Target: a bacterial DUF1415 domain-containing protein.

Target sequence: MATSHKIIKQTKKWIADVVVACHFCPFAAQVIKEQKVHYEVDTQIAMDGCMDAVLRELIRLDGDNNIETTFLIFPEAFAQFDDFLDLVTLAEKLLKRKGYAGIYQLASFHPLYRFAGSTDSDAANYTNRSVYPMLHLLREASIDKALEHYKNPEDIPAANIAFAQEKGLSSMKTLRESCF

Starting minibinder sequence: SLLDYFKRNMGSREARQLYHDLMQDVNLYGRSSNRERREEVFRKLFEFQRDRFGAPLDEEEFLRAFREE

Predicted starting complex, target first:
């Protein structure tokens, strides 16, 4: 069982070597440079406990302006991607119920991430195949600031997929595995 | 809702995946205060996901569902 320090170190390496180095997210590069990222490791296994952690971390963001963004990491829950999608669905409903719509957003990452209509062997899936299941909790204002000088941010998803497919499945897999 | 639209046109599991993939991209990269620009960006992101997914989704029904979001 990995320590919280090791889990955070692995996650930081994945973000640096995959997300930032491959230019999958311009927001991530900026926020890491500013050192305002909160990493939270939650060892809950049951959905109710994981949902409590989601709410707790949203409240932490709401109460602490020194935190620009949070990665909530679930090292022991959601081994199956389908169970993780259940978490994502419930977390999005929680945002609406608590009046956080328009303030916070979620991005999701999972070791077995698979885009709709894709196969497990599609290199493009590696844009989101983190070391551990995790949610990225973002301030909408921070996204707006990060993208204010980006001319066509809607082209980013297609460019990411093209990059990952050009680099190839074997290369993307090796790159991810180097973060363990 | 858009998720309900997808559920009516594909399996529930596939609908959740498509909804999640699309809305993550829209929420991160389709942000604009201009309504007409936002709809243009949303259509572009939807067409990209539709082409990748291969589903024969009707554009007019899709846009109607999006406007209800």

All structures and outcomes here come from comparing computational predictions of the interface, and none is measured.

## Trial 1: F48→Y

The binder's F48, in helix 3, rests against target residues A158 and I161. With tyrosine there, predicted binding is about the same, so the starting design remains the parent, the best design so far and the base for the next trial. Y48 touches the same residues, which suggests that the ring does the work and the added hydroxyl contributes little.

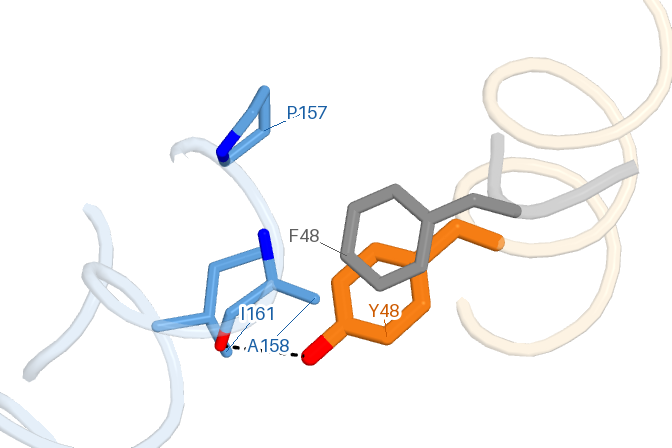
F48→Y, with the old side chain in gray, the new one in orange and target residues P157, A158 and I161 in blue. Here and below, any dashes link polar atoms that lie close in one sampled model; only those that persist from model to model count as bonds in the text.

## Trial 2: L45→K

L45, also in binder helix 3, lies against the target's E154. Lysine leaves predicted binding essentially unchanged and is not kept. Although its charge could complement E154, K45 only grazes the target's F115 and I161 and forms no salt bridge.

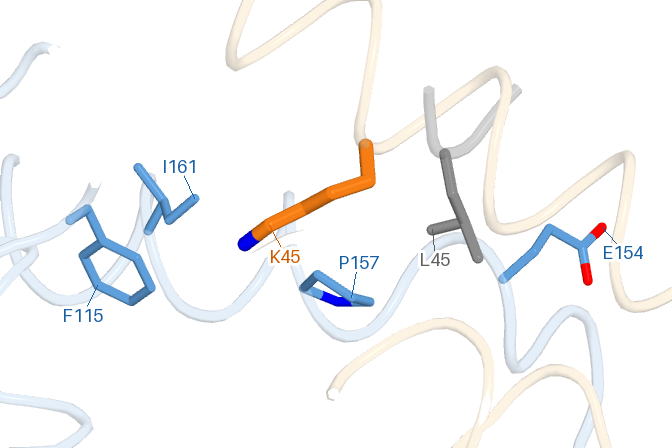
L45→K with target residues F115, E154, P157 and I161.

## Trial 3: F53→A

F53 in binder helix 3 contacts A116 and G117 in a target loop. Predicted binding is stronger with alanine, and this variant becomes the parent. A53 still touches A116 but no longer reaches G117, and the binder's Y29 gains contact with the target's E154. A smaller side chain may let the helix settle more comfortably beside the loop.

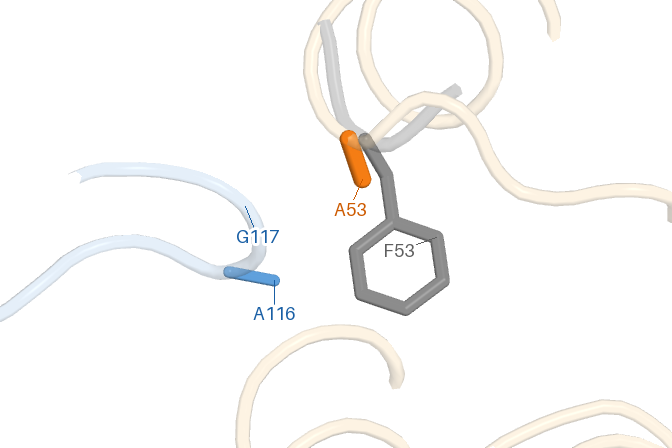
F53→A beside target residues A116 and G117.

## Trial 4: R37→D

In binder helix 3, R37 forms a salt bridge with the target's E154. Reversing the charge gives weaker predicted binding, and the parent stays. D37 has no stable contact with the target. The replacement removes an attraction and puts a carboxylate near an acidic part of the target, which probably accounts for the decline.

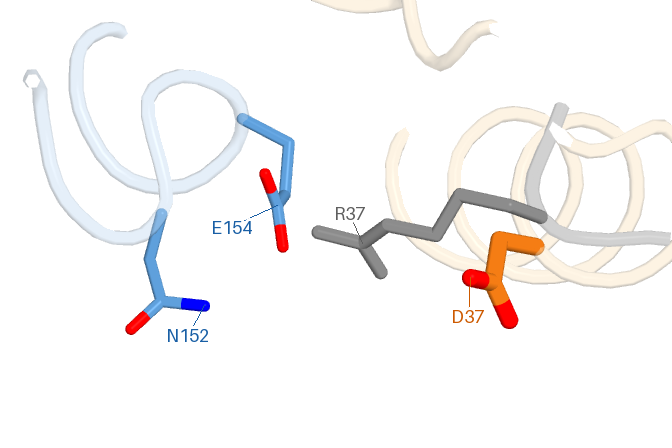
R37→D near target residues N152 and E154.

## Trial 5: D21→I

D21, in binder helix 2, touches the target's F115 and hydrogen-bonds to Y113 and the backbone of A116 in the same loop. The isoleucine variant is predicted to bind more weakly and is dropped. I21 sits against Y113 and F115, but its hydrocarbon side chain cannot accept hydrogen bonds. Nonpolar contact appears to be a poor substitute for polar pairing with this loop.

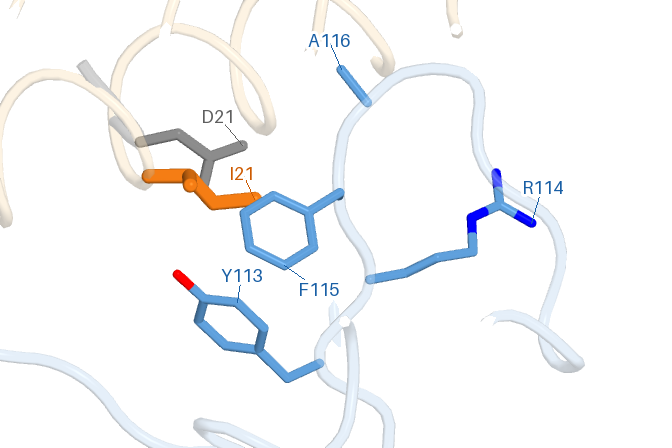
D21→I with target residues Y113, R114, F115 and A116.

## Trial 6: F48→W

In the current parent, the binder's F48 covers target residues P157, A158 and I161. Tryptophan weakens predicted binding, so phenylalanine stays. W48 retains contact only with A158. The larger indole probably cannot lie against this nonpolar patch in the way a phenyl or phenol ring does.

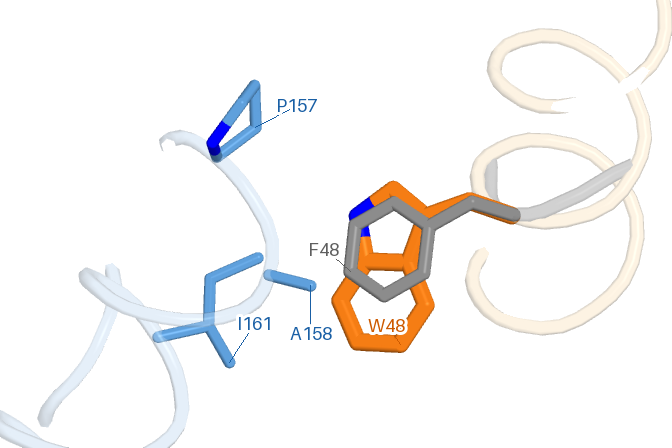
F48→W beside target residues P157, A158 and I161.

## Trial 7: Q24→Y

Q24 in binder helix 2 meets a target strand, touching A107 and hydrogen-bonding to the backbone of S108. Predicted binding is weaker with tyrosine, and the parent is retained. Y24 lies along the target's Q105, L106 and A107 without that bond, and the binder's D21 loses its bond to the target's A116 backbone. The bulky ring may disturb how helix 2 sits against the strand and neighboring loop.

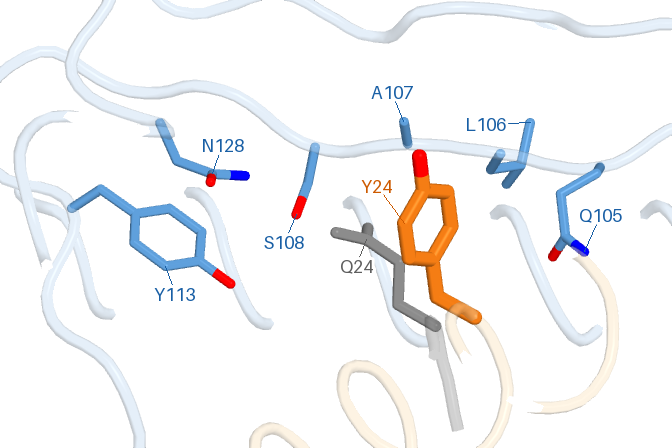
Q24→Y with target residues including Q105, L106, A107 and S108.

## Trial 8: L45→Y/R52→V

Both positions are in binder helix 3. L45 touches the target's E154, while R52 lies against the target's F115 and I161 and forms a salt bridge with D122. Together the replacements make predicted binding far weaker, and neither is kept. The prediction cannot place this binder reliably, so there are no new contacts to interpret. Losing the salt bridge and crowding position 45 are both plausible causes, and the trial cannot separate them.

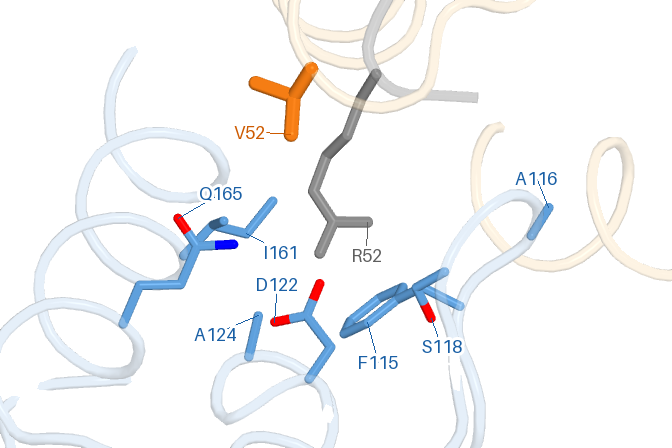
R52→V with target residues including F115, D122 and I161.

## Trial 9: H20→S

From helix 2, the binder's H20 contacts target residues L85, V88 and Y113 and hydrogen-bonds to S108. Serine makes no appreciable difference to predicted binding, and the parent stands. S20 only brushes L85 and V88. Despite its central location, the histidine seems to contribute less than its contacts would suggest.

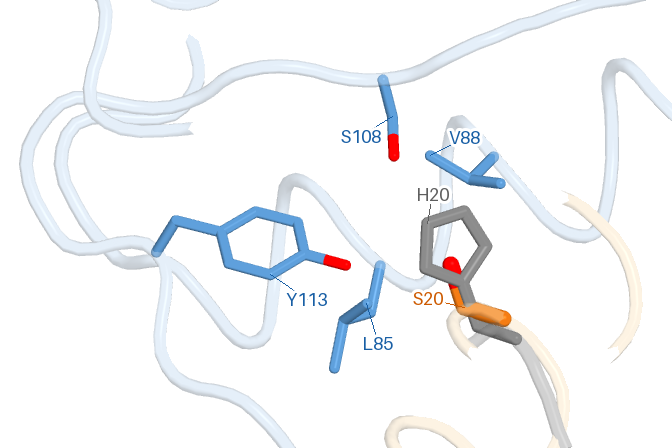
H20→S among target residues L85, V88, S108 and Y113.

## Trial 10: Q17→Y/V41→H

Q17 in binder helix 2 touches the target's F81 and A116 and hydrogen-bonds to the side chain and backbone of R114. V41 in binder helix 3 rests on the target's E154. Predicted binding is far stronger with the pair, and both replacements enter the parent.

Y17 contacts the target's F81, D82, L85, R114 and A116, and its hydrogen bond goes to D82. H41 makes only a glancing contact with E154. The ring bridging a target helix and loop looks the likelier source of the gain, although this trial alone cannot assign the credit.

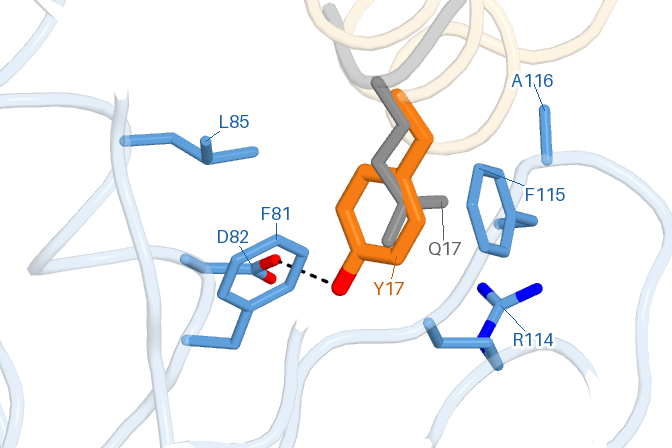
Q17→Y with target residues including F81, D82, L85, R114 and A116.

## Trial 11: F48→E

The binder's F48 still sits on the target's P157, A158 and I161. With glutamate, predicted binding becomes far weaker, and the variant is discarded. E48 makes no lasting contact with the target, and the binder's K44 loses its salt bridge to the target's E154. A carboxylate is costly to bury on a nonpolar patch, and the target's nearby E154 and D155 may also repel it.

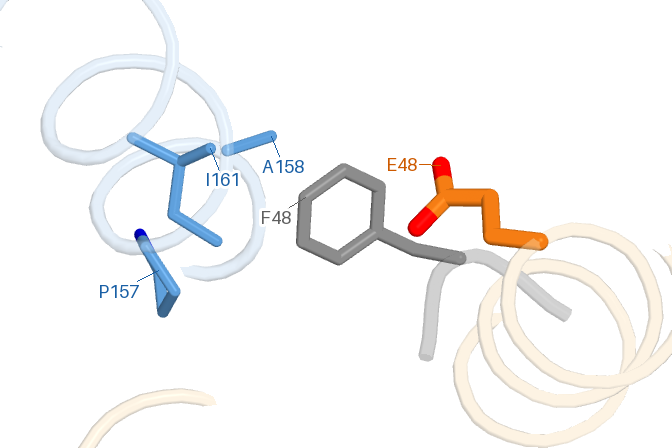
F48→E with target residues P157, A158 and I161.

## Trial 12: F62→A

F62 lies in binder helix 4 and has no stable contact with the target. Alanine gives stronger predicted binding and is carried forward. A62 is likewise away from the interface. Elsewhere, the binder's Y29 gains a backbone-to-backbone hydrogen bond with the target's E154, while the binder's F48 loses touch with the target's P157. A shift in the binder's own packing is possible, but the contacts do not clearly explain the gain.

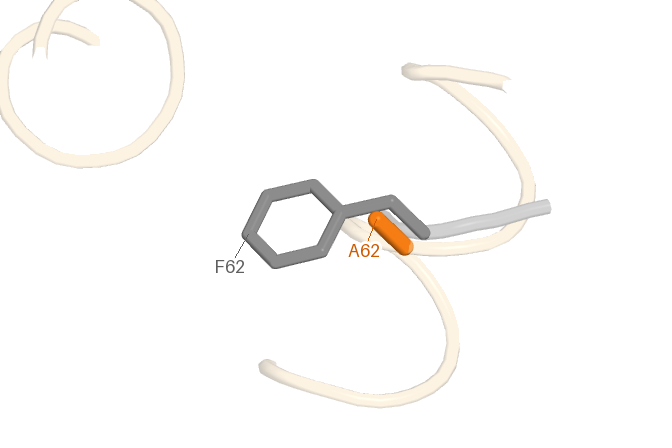
F62→A, with no target residue close enough to be drawn.

## Trial 13: L18→F/H20→N

In binder helix 2, L18 touches the target's A116. H20 contacts the target's L85 and Y113 and hydrogen-bonds to S108 and Y113. Predicted binding holds level with the parent, so the pair is not adopted. F18 still touches A116, and N20 preserves the L85 contact and the S108 bond. The new residues appear to do much the same job as the old ones.

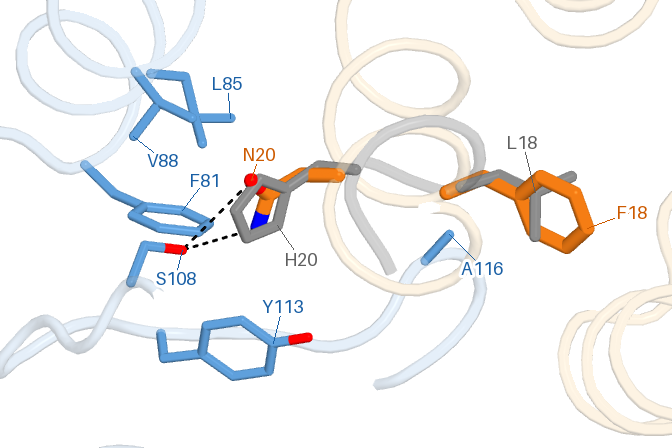
L18→F/H20→N with target residues including L85, S108, Y113 and A116.

## Trial 14: H20→F

This replacement puts a nonpolar ring where the binder's H20 touches the target's L85 and bonds to S108 and Y113. The change is neutral for predicted binding, and histidine stays. F20 lies against L85, V88 and T89 on a target helix and makes no hydrogen bond. Added packing might offset the lost bonds, but the serine result favors a simpler reading, that the position is tolerant.

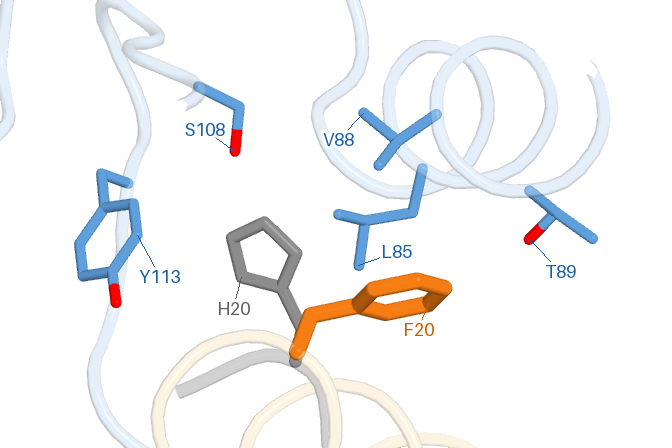
H20→F among target residues L85, V88, T89, S108 and Y113.

## Trial 15: Y17→H/Q24→V

The binder's Y17 spans target residues F81, D82, L85, R114 and A116 and hydrogen-bonds to D82. Its Q24 touches the target's A107 and bonds to the side chain and backbone of S108. Predicted binding is comparable to that of the parent, which is retained.

H17 keeps most of the tyrosine's contacts, including the D82 bond, and adds a bond to the R114 backbone. V24 only skims the target's L106. Unless the replacements offset each other, the S108 bonds are dispensable, which would point to bulk as the problem with Y24 in trial 7.

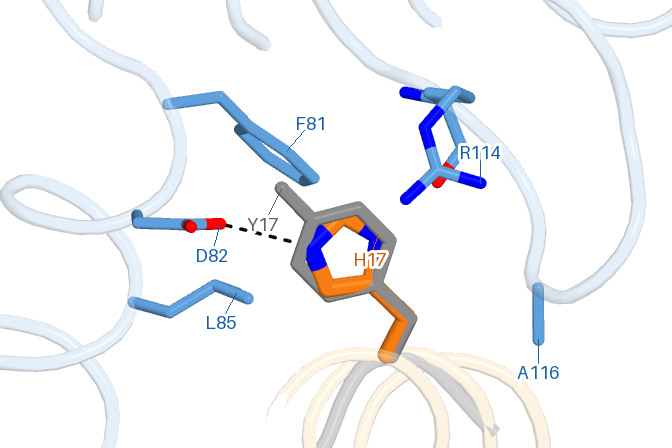
Y17→H with target residues F81, D82, L85, R114 and A116.

## Trial 16: H41→V

The binder's H41 now rests against the target's E154, and this replacement restores the starting residue. Predicted binding scarcely moves, and the parent keeps H41. V41 touches E154 as well. Since either residue serves here, the large gain in trial 10 most likely comes from Q17→Y.

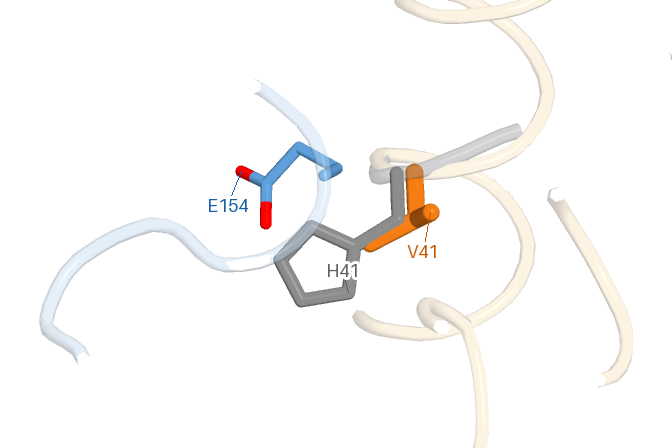
H41→V beside target residue E154.

## Trial 17: H20→Q

The binder's H20, which lies against the target's L85 and Y113 and bonds to S108 and Y113, is exchanged for a flexible amide. No clear change in predicted binding follows, and the parent stays. Q20 keeps the L85 contact and the S108 bond, as asparagine does, further suggesting that this site accepts varied side chains.

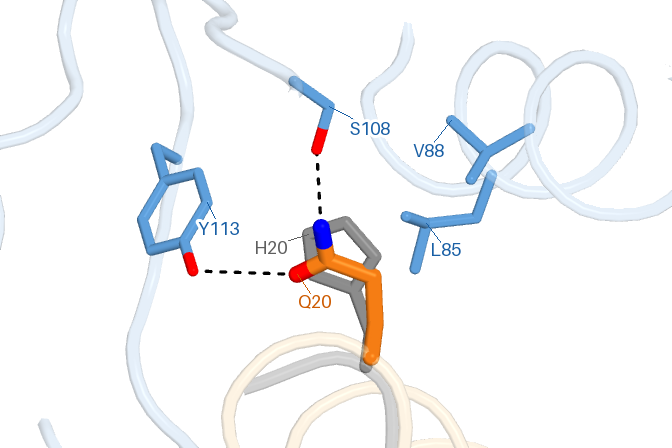
H20→Q with target residues L85, V88, S108 and Y113.

## Trial 18: R31→G

R31, in the loop between binder helices 2 and 3, lies against the target's E140 and forms salt bridges with E140 and D144. Predicted binding is weaker with glycine, so arginine is kept. G31 makes no persistent contact with the target. Loss of charge pairing with this acidic helix is the likely cause, and a more flexible loop may add to the cost.

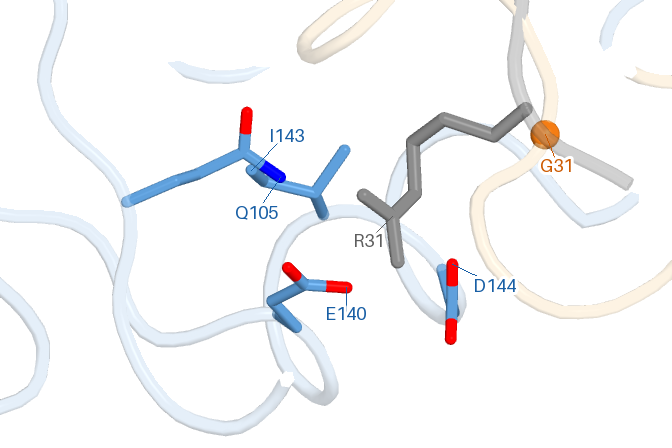
R31→G near target residues Q105, E140, I143 and D144.

## The best design

The best design overall is the parent established in trial 12, which carries Q17→Y/V41→H/F53→A/F62→A. Its predicted binding is far stronger than that of the starting design, and its interface is modelled with confidence.

Final sequence: SLLDYFKRNMGSREARYLYHDLMQDVNLYGRSSNRERREEHFRKLFEFQRDRAGAPLDEEEALRAFREE

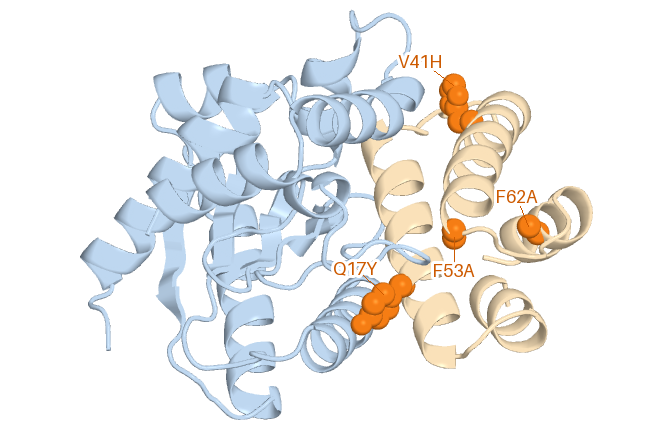
The whole final complex, with the target in pale blue, the binder in pale orange and the side chains that differ from the start as orange spheres.

## What this target wants from a binder

On binder helix 2, the predictions favor a ring that can hydrogen-bond at position 17, where it reaches the target's D82 and fits among F81, L85, R114 and A116. Tyrosine serves, and histidine may too, though it is tested only alongside another replacement. Binder position 21 favors aspartate over isoleucine, apparently for polar contact with the target loop around Y113.

On binder helix 3, position 48 favors phenylalanine or tyrosine against the target's A158 and I161. Positive side chains suit the target's acidic residues, with binder R31 facing E140 and D144 and binder R37 near E154, although R37 holds no salt bridge in the final model. The binder's R52, paired with the target's D122, is prudent to keep but is never tested alone. Alanine is preferred to phenylalanine at binder position 53 and, for unclear reasons, at 62, while positions 20 and 41 accept every residue tried.

The predictions disfavor glutamate or tryptophan at binder position 48, aspartate at 37, glycine at 31, a bulky ring at 24 and the combination L45→Y/R52→V.